User: How does a nanobody grip a surface where greasy side chains lie among polar and acidic ones? The target is a MoaD/ThiS family protein from Galbibacter sp.

Target: MQVLLFGVTKDITSQDALDIPESENIMDVGQLKSYLKQKYPGLGQLSSLAVAVNSAYAEEDVQIKPTDELALIPPVSGG

Starting nanobody, numbered sequentially: QVQLQESGGGLVQAGGSLRLSCAASGNSSSRWFLGWYRQAPGKEREFVAAIVLNVLTYYADSVKGRFTISRDNAKNTVYLQMNSLKPEDTAVYYCASGALRYWGQGTQVTVSS

Structure prediction before any mutation:
Amino acid sequence: MQVLLFGVTKDITSQDALDIPESENIMDVGQLKSYLKQKYPGLGQLSSLAVAVNSAYAEEDVQIKPTDELALIPPVSGG
Amino acid sequence: QVQLQESGGGLVQAGGSLRLSCAASGNSSSRWFLGWYRQAPGKEREFVAAIVLNVLTYYADSVKGRFTISRDNAKNTVYLQMNSLKPEDTAVYYCASGALRYWGQGTQVTVSS
């Protein structure tokens, strides 16, 4: 499954997007966030880290499928 | 299915400006993200700018202050205003949506010194 990265999350991971193997068995937003913070500890240092699924911010219990459109939404200063 | 069509590319002198357009049609559920990427010959495709959740904007460091992304919701069109263009900006510019599932055909931007 692919997760888009923006802002500081690109800086922390040095990537524009992450490909997460299906073997990791990530089934919901909470598991996704835990996996990413463990692999990239800098993500855990952010004041907030939200996940967008298919057009909306998603709570941690939202289930995700390999075909879902995913993005990490870091804290945004100014706009 | 989402179909994307870029336009507005061309040849411009360094310091000049261009405005790219990305018209989106088809299934609207994939249009919450629209991003611009570019690929120069012999280089990997790189992120340029994106509008996310219809309101959040992000830019690559190399284009901040020079490029502005905007959206016309009535036309389902996203624009990339490119100012102070440099030869390094020469590339094919692609728009993408659907978490990079859907891509346009690309529009060439050439900046001469």

Model: It must bury the greasy groups while giving buried polar ones a partner. All structures and outcomes here are computed, not measured. Each trial mutates the baseline, the best binder so far.

User: In the binder's CDR2, Ala50 and Val52 both touch target Phe6. With Ala50 to Trp and Val52 to Met, does it hold on as well?

Model: No, it is predicted to hold less well, so the baseline stays. No reliable pose emerges; the larger side chains may crowd Phe6.

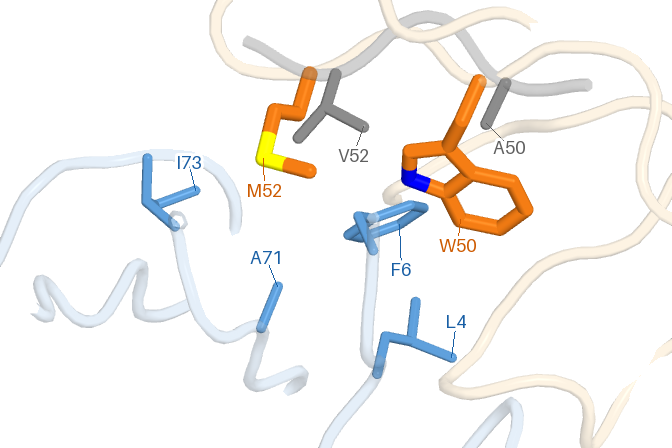
Ala50 to Trp and Val52 to Met near target Phe6, with old side chains gray, new ones orange and target residues blue. Only one of the repeated predictions is pictured each time, with dashes for its possible hydrogen bonds; only those that persist from model to model count as bonds in the text.

User: Leu53 contacts target Ala52, Ser55, Tyr57 and Ile73, and Tyr58 meets target Phe6, Gly7 and Pro74. Are Leu53 to Met and Tyr58 to Phe likely to strengthen binding?

Model: Yes, likely, and both enter the baseline. Met53 lies against target Ser55, Ala56 and Tyr57, and Phe58 against Phe6, Pro74 and Val76. Flexible methionine may fit better, or the ring may suit its greasy surroundings without a hydroxyl.

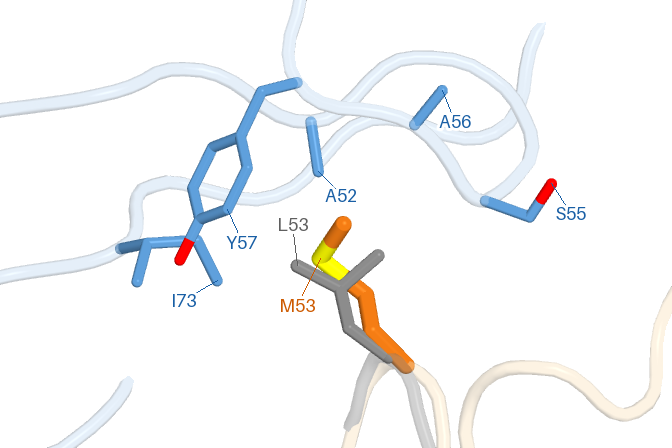
Leu53 to Met beside target Ser55, Ala56 and Tyr57.

User: Phe33 in CDR1 touches target Leu4 and Phe6, which Phe58 also meets. With Phe33 to Tyr and Phe58 to Arg, would binding suffer?

Model: Yes, predicted binding suffers badly, and both are dropped. The pose is uncertain, but a hydroxyl and a charge are plausibly costly to bury here.

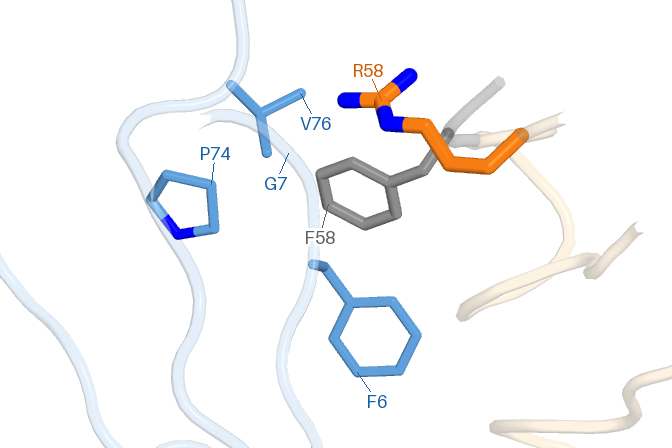
Phe58 to Arg near target Phe6, Pro74 and Val76.

User: Ser30 hydrogen-bonds to target Glu69, and Leu56 rests on target Ile73. How does binding shift with Ser30 to Arg and Leu56 to Val?

Model: The prediction shifts downward, without a dependable pose, so neither stays. Arginine may be too long for that bond, or valine too short to reach Ile73.

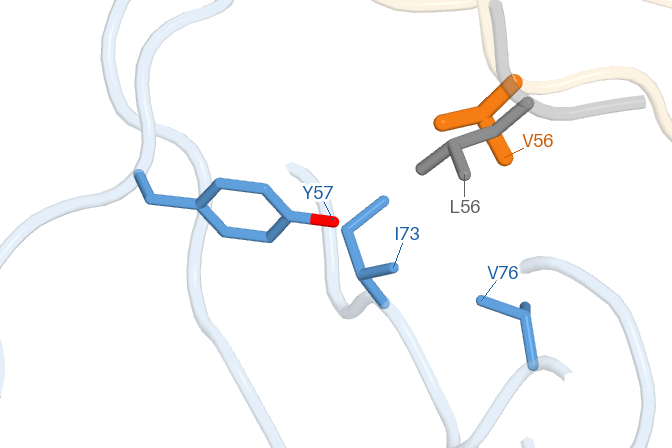
Leu56 to Val near target Tyr57, Ile73 and Val76.

User: Val52 touches target Phe6, and Arg101 in CDR3 forms a salt bridge with target Glu69. Does the grip survive Val52 to Tyr and Arg101 to Ser?

Model: No, the modelled grip is far weaker, and the baseline stands. The variant cannot be placed confidently. Tyrosine may be too bulky, and serine loses arginine's reach and charge.

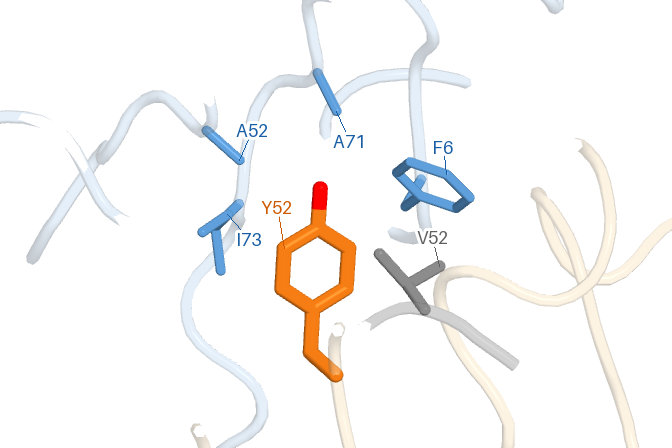
Val52 to Tyr near target Phe6 and Ile73.

User: Leu56 meets target Ile73, and Phe58 meets target Phe6, Pro74 and Val76. Should Leu56 to Ile and Phe58 to Tyr strengthen binding?

Model: No, they probably weaken it, and are discarded. No clear pose explains why. Tyrosine made contacts here in the starting design, so isoleucine's earlier branching may share the blame.

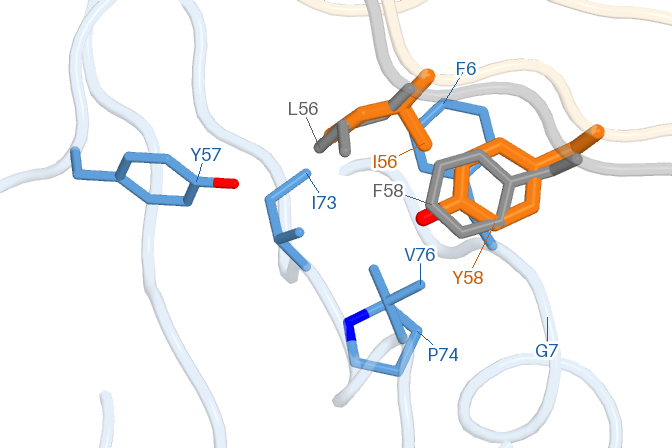
Leu56 to Ile and Phe58 to Tyr near target Phe6, Ile73 and Pro74.

User: Ser30 bonds to target Glu69, and Phe33 touches target Leu4 and Phe6. Would Ser30 to His and Phe33 to Ile hurt binding?

Model: No, predicted binding improves, and both are carried forward. His30 keeps the hydrogen bond and also presses against Glu69, while Ile33 retains both greasy contacts. The added packing or a snugger fit could be responsible.

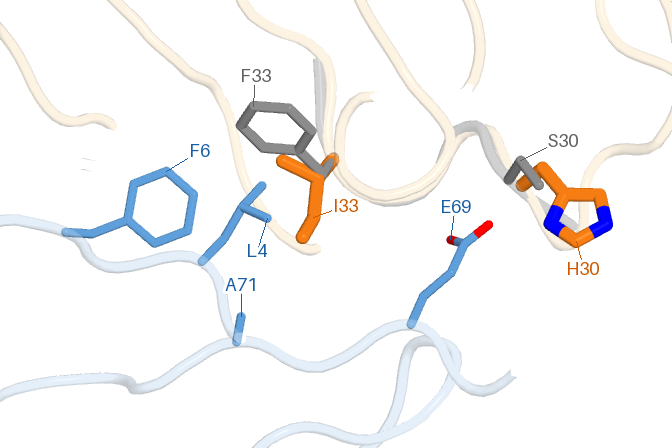
Ser30 to His and Phe33 to Ile beside target Leu4, Phe6 and Glu69.

User: In CDR3, Ala99 touches target Leu4 and Glu69, and Leu100 touches that same Leu4. Which way does binding move with Ala99 to Val and Leu100 to Pro?

Model: Upward in the prediction, making a new baseline. Val99 keeps both contacts, adds target Gln2 and forms a backbone hydrogen bond to Glu69. Pro100 meets Gln2, while binder Arg101 trades its salt bridge for packing on Leu4. A stiffer loop may sit better along the target's strand.

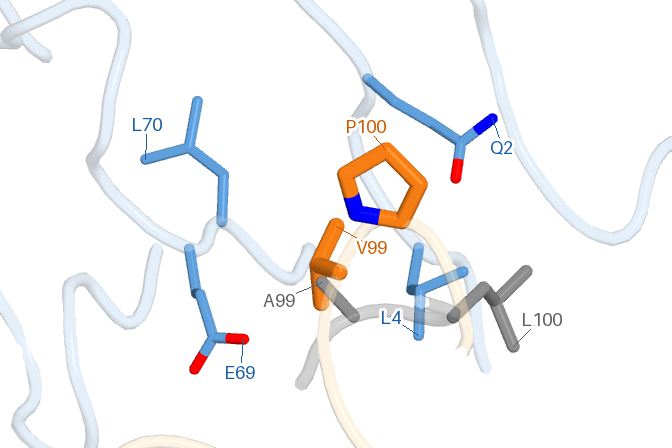
Ala99 to Val and Leu100 to Pro beside target Gln2, Leu4 and Glu69.

User: Gly98 grazes target Leu4 and Glu69, and Arg101 now leans on that leucine. With Gly98 to Glu and Arg101 to Tyr, does the nanobody hold on as well?

Model: No, its computed hold is much poorer, so both are set aside. The pose is unresolved, but the new acid may lack room or repel Glu69, especially with arginine gone.

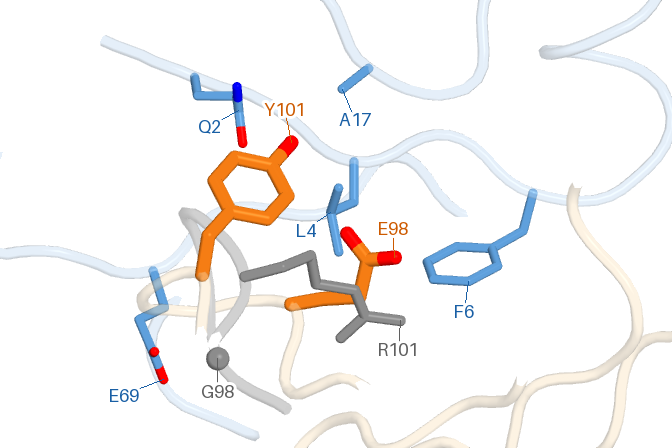
Gly98 to Glu and Arg101 to Tyr, overlaid on the baseline's pose near target Leu4 and Glu69.

User: His30 bonds to target Glu69, while Gly98 only brushes the target. Are His30 to Ala and Gly98 to Leu likely to strengthen binding?

Model: No, they probably weaken it greatly, and neither is kept. Ala30 hardly reaches Glu69. Leu98 meets target Phe6 and binder Phe58 gains target Gly7, but Val99 loses its backbone bond and Gln2 contact, and framework Phe47 leaves target Lys10. Leucine may push the loop out of place.

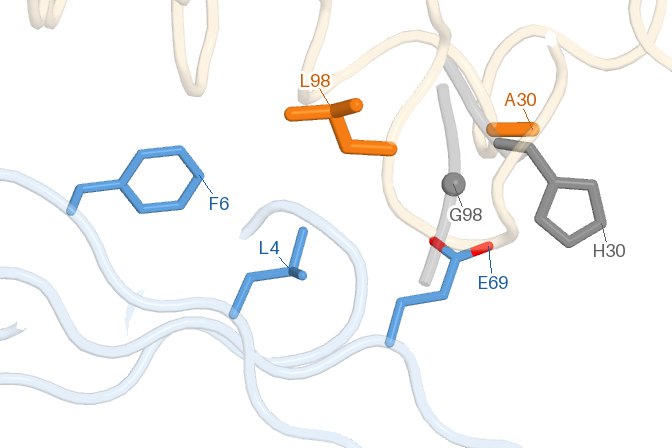
His30 to Ala and Gly98 to Leu near target Leu4, Phe6 and Glu69.

User: Ala50 touches target Phe6, and Leu56 now touches target Ile73 and Val76. Would binding suffer with Ala50 to Val and Leu56 to Phe?

Model: Yes, severely in the prediction, leaving the baseline unchanged. Val50 still meets Phe6 and Phe56 adds target Tyr57, but binder Val99 loses Glu69 and Phe47 loses Lys10. Extra bulk may tilt the nanobody, costing contacts elsewhere.

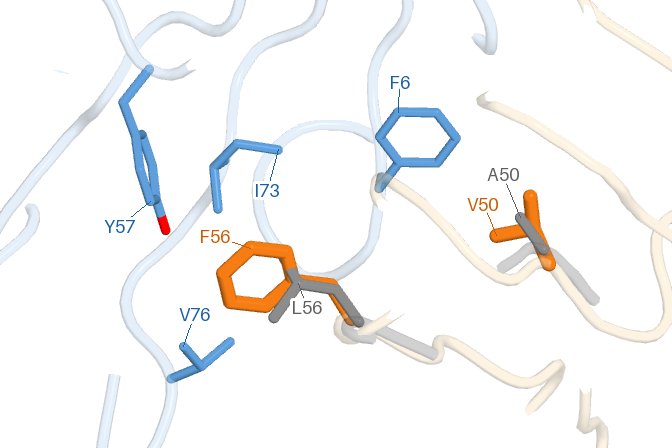
Ala50 to Val and Leu56 to Phe near target Phe6, Tyr57 and Ile73.

User: Ser28 has no lasting target contact, and Ala50 rests on target Phe6. How does binding respond to Ser28 to Thr and Ala50 to Gly?

Model: It is predicted to rise, and both join the baseline. Neither new residue steadily touches the target, but binder Phe47 now reaches Phe6, while Trp32 loses target Ala71. Removing a methyl may make room for Phe6, consistent with the larger residues tried at 50, though threonine could contribute.

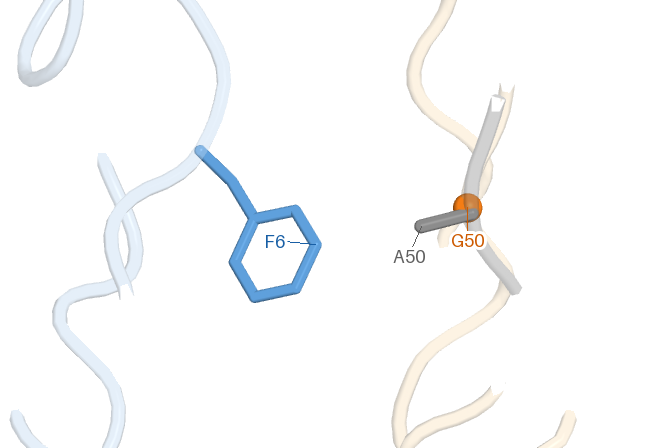
Ala50 to Gly beside target Phe6.

User: Ser29 skims target Glu69, and Val52 contacts target Phe6. Does the hold last through Ser29 to Asn and Val52 to Ser?

Model: No, the expected hold is far weaker, and both are left out. There is no trustworthy pose, but polar serine would probably cover Phe6 poorly.

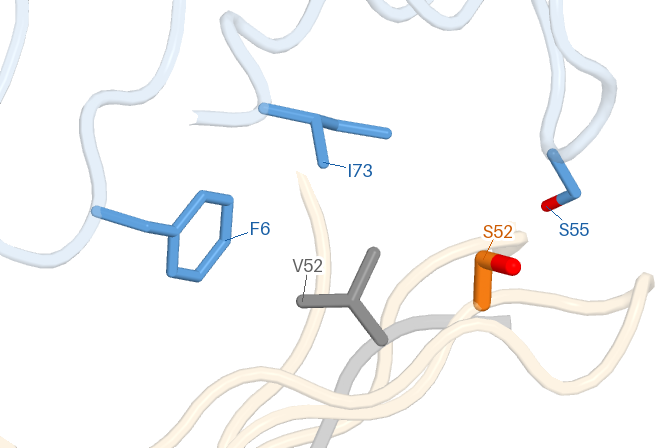
Val52 to Ser near target Phe6, Ser55 and Ile73.

User: Gly98 grazes target Glu69, and Pro100 touches target Gln2. Might Gly98 to Leu and Pro100 to Tyr strengthen binding?

Model: No, they probably weaken it sharply, so the baseline remains. With placement uncertain, I can only infer that the loop needs glycine's smallness, proline's rigidity or both.

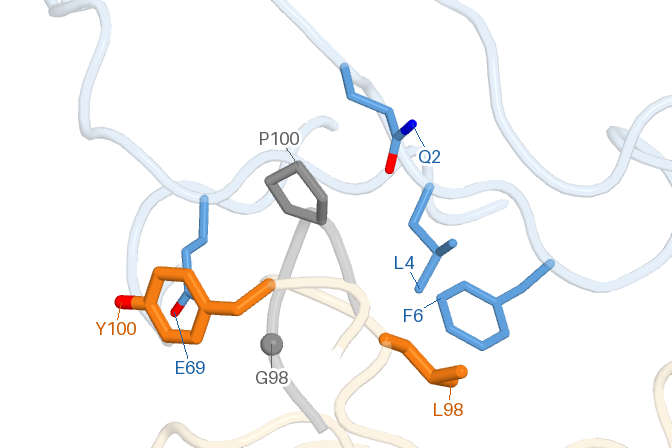
Gly98 to Leu and Pro100 to Tyr, overlaid on the baseline's pose near target Gln2 and Glu69.

User: Val52 and Phe58 share target Phe6, and the binder's ring also touches Gly7 and Pro74. Would Val52 to Ile and Phe58 to Gly cost binding?

Model: Yes, heavily in the prediction, and neither is adopted. No convincing pose appears. Deleting the ring likely uncovers greasy surface, and isoleucine may overfill valine's space.

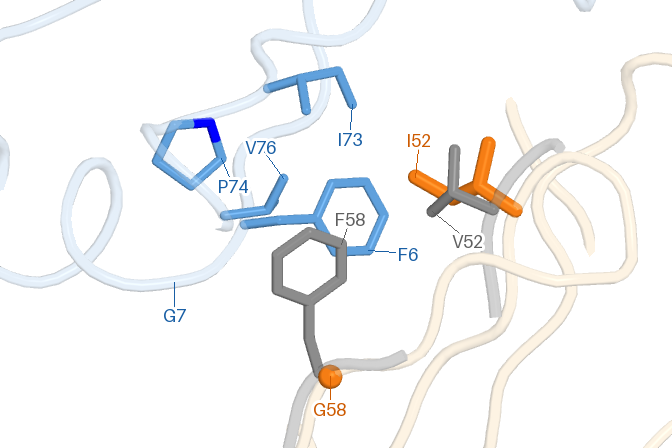
Val52 to Ile and Phe58 to Gly, overlaid on the baseline's pose near target Phe6 and Pro74.

User: Trp32 lies against target Ala52, Asn54, Ser55 and Glu69, hydrogen-bonding to the last. Phe58 covers target Phe6, Gly7 and Pro74. What happens with Trp32 to Gln and Phe58 to Thr?

Model: Modelled binding falls steeply, and the baseline is retained. The pose is doubtful, but smaller polar side chains probably cannot replace two broad rings.

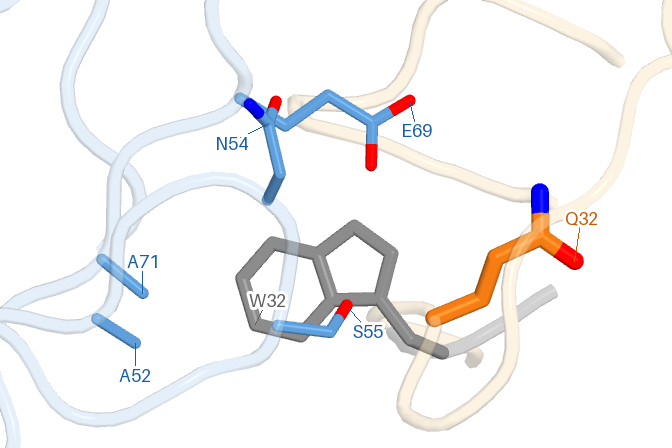
Trp32 to Gln near target Asn54, Ser55 and Glu69.

User: Which design comes out best, and what does this target want?

Model: The best carries Thr28, His30, Ile33, Gly50, Met53, Phe58, Val99 and Pro100. It is predicted to bind far better than the start, with moderate confidence in its interface.

Final design: QVQLQESGGGLVQAGGSLRLSCAASGNTSHRWILGWYRQAPGKEREFVAGIVMNVLTFYADSVKGRFTISRDNAKNTVYLQMNSLKPEDTAVYYCASGVPRYWGQGTQVTVSS

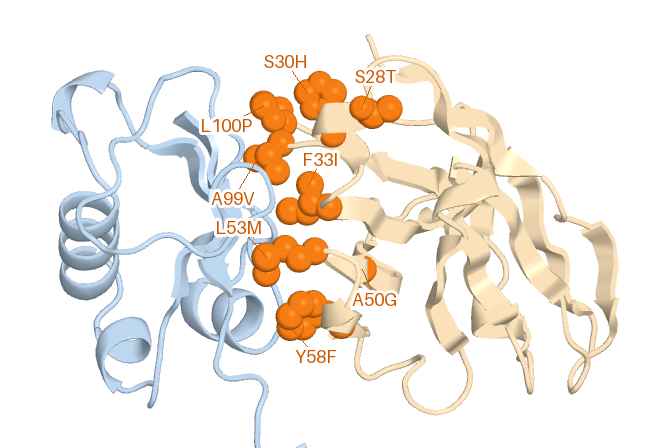
The final complex, with the target pale blue, the binder pale orange and side chains that differ from the start as orange spheres.

The predictions favor nonpolar cover for target Phe6 from binder Ile33, Phe47, Val52 and Phe58, with glycine leaving room at 50. They favor hydrogen bonds to target Glu69 from His30, Trp32 and the Val99 backbone, while the salt bridge appears dispensable. Flexible Met53 suits the target patch around Ser55 and Tyr57, and Val99, Pro100 and Arg101 cover target Gln2 and Leu4.

They disfavor bulk at binder positions 50 and 98, replacing Val52 or Leu56, and losing the rings at 32 and 58. Because mutations came in pairs, each single-position preference remains an inference.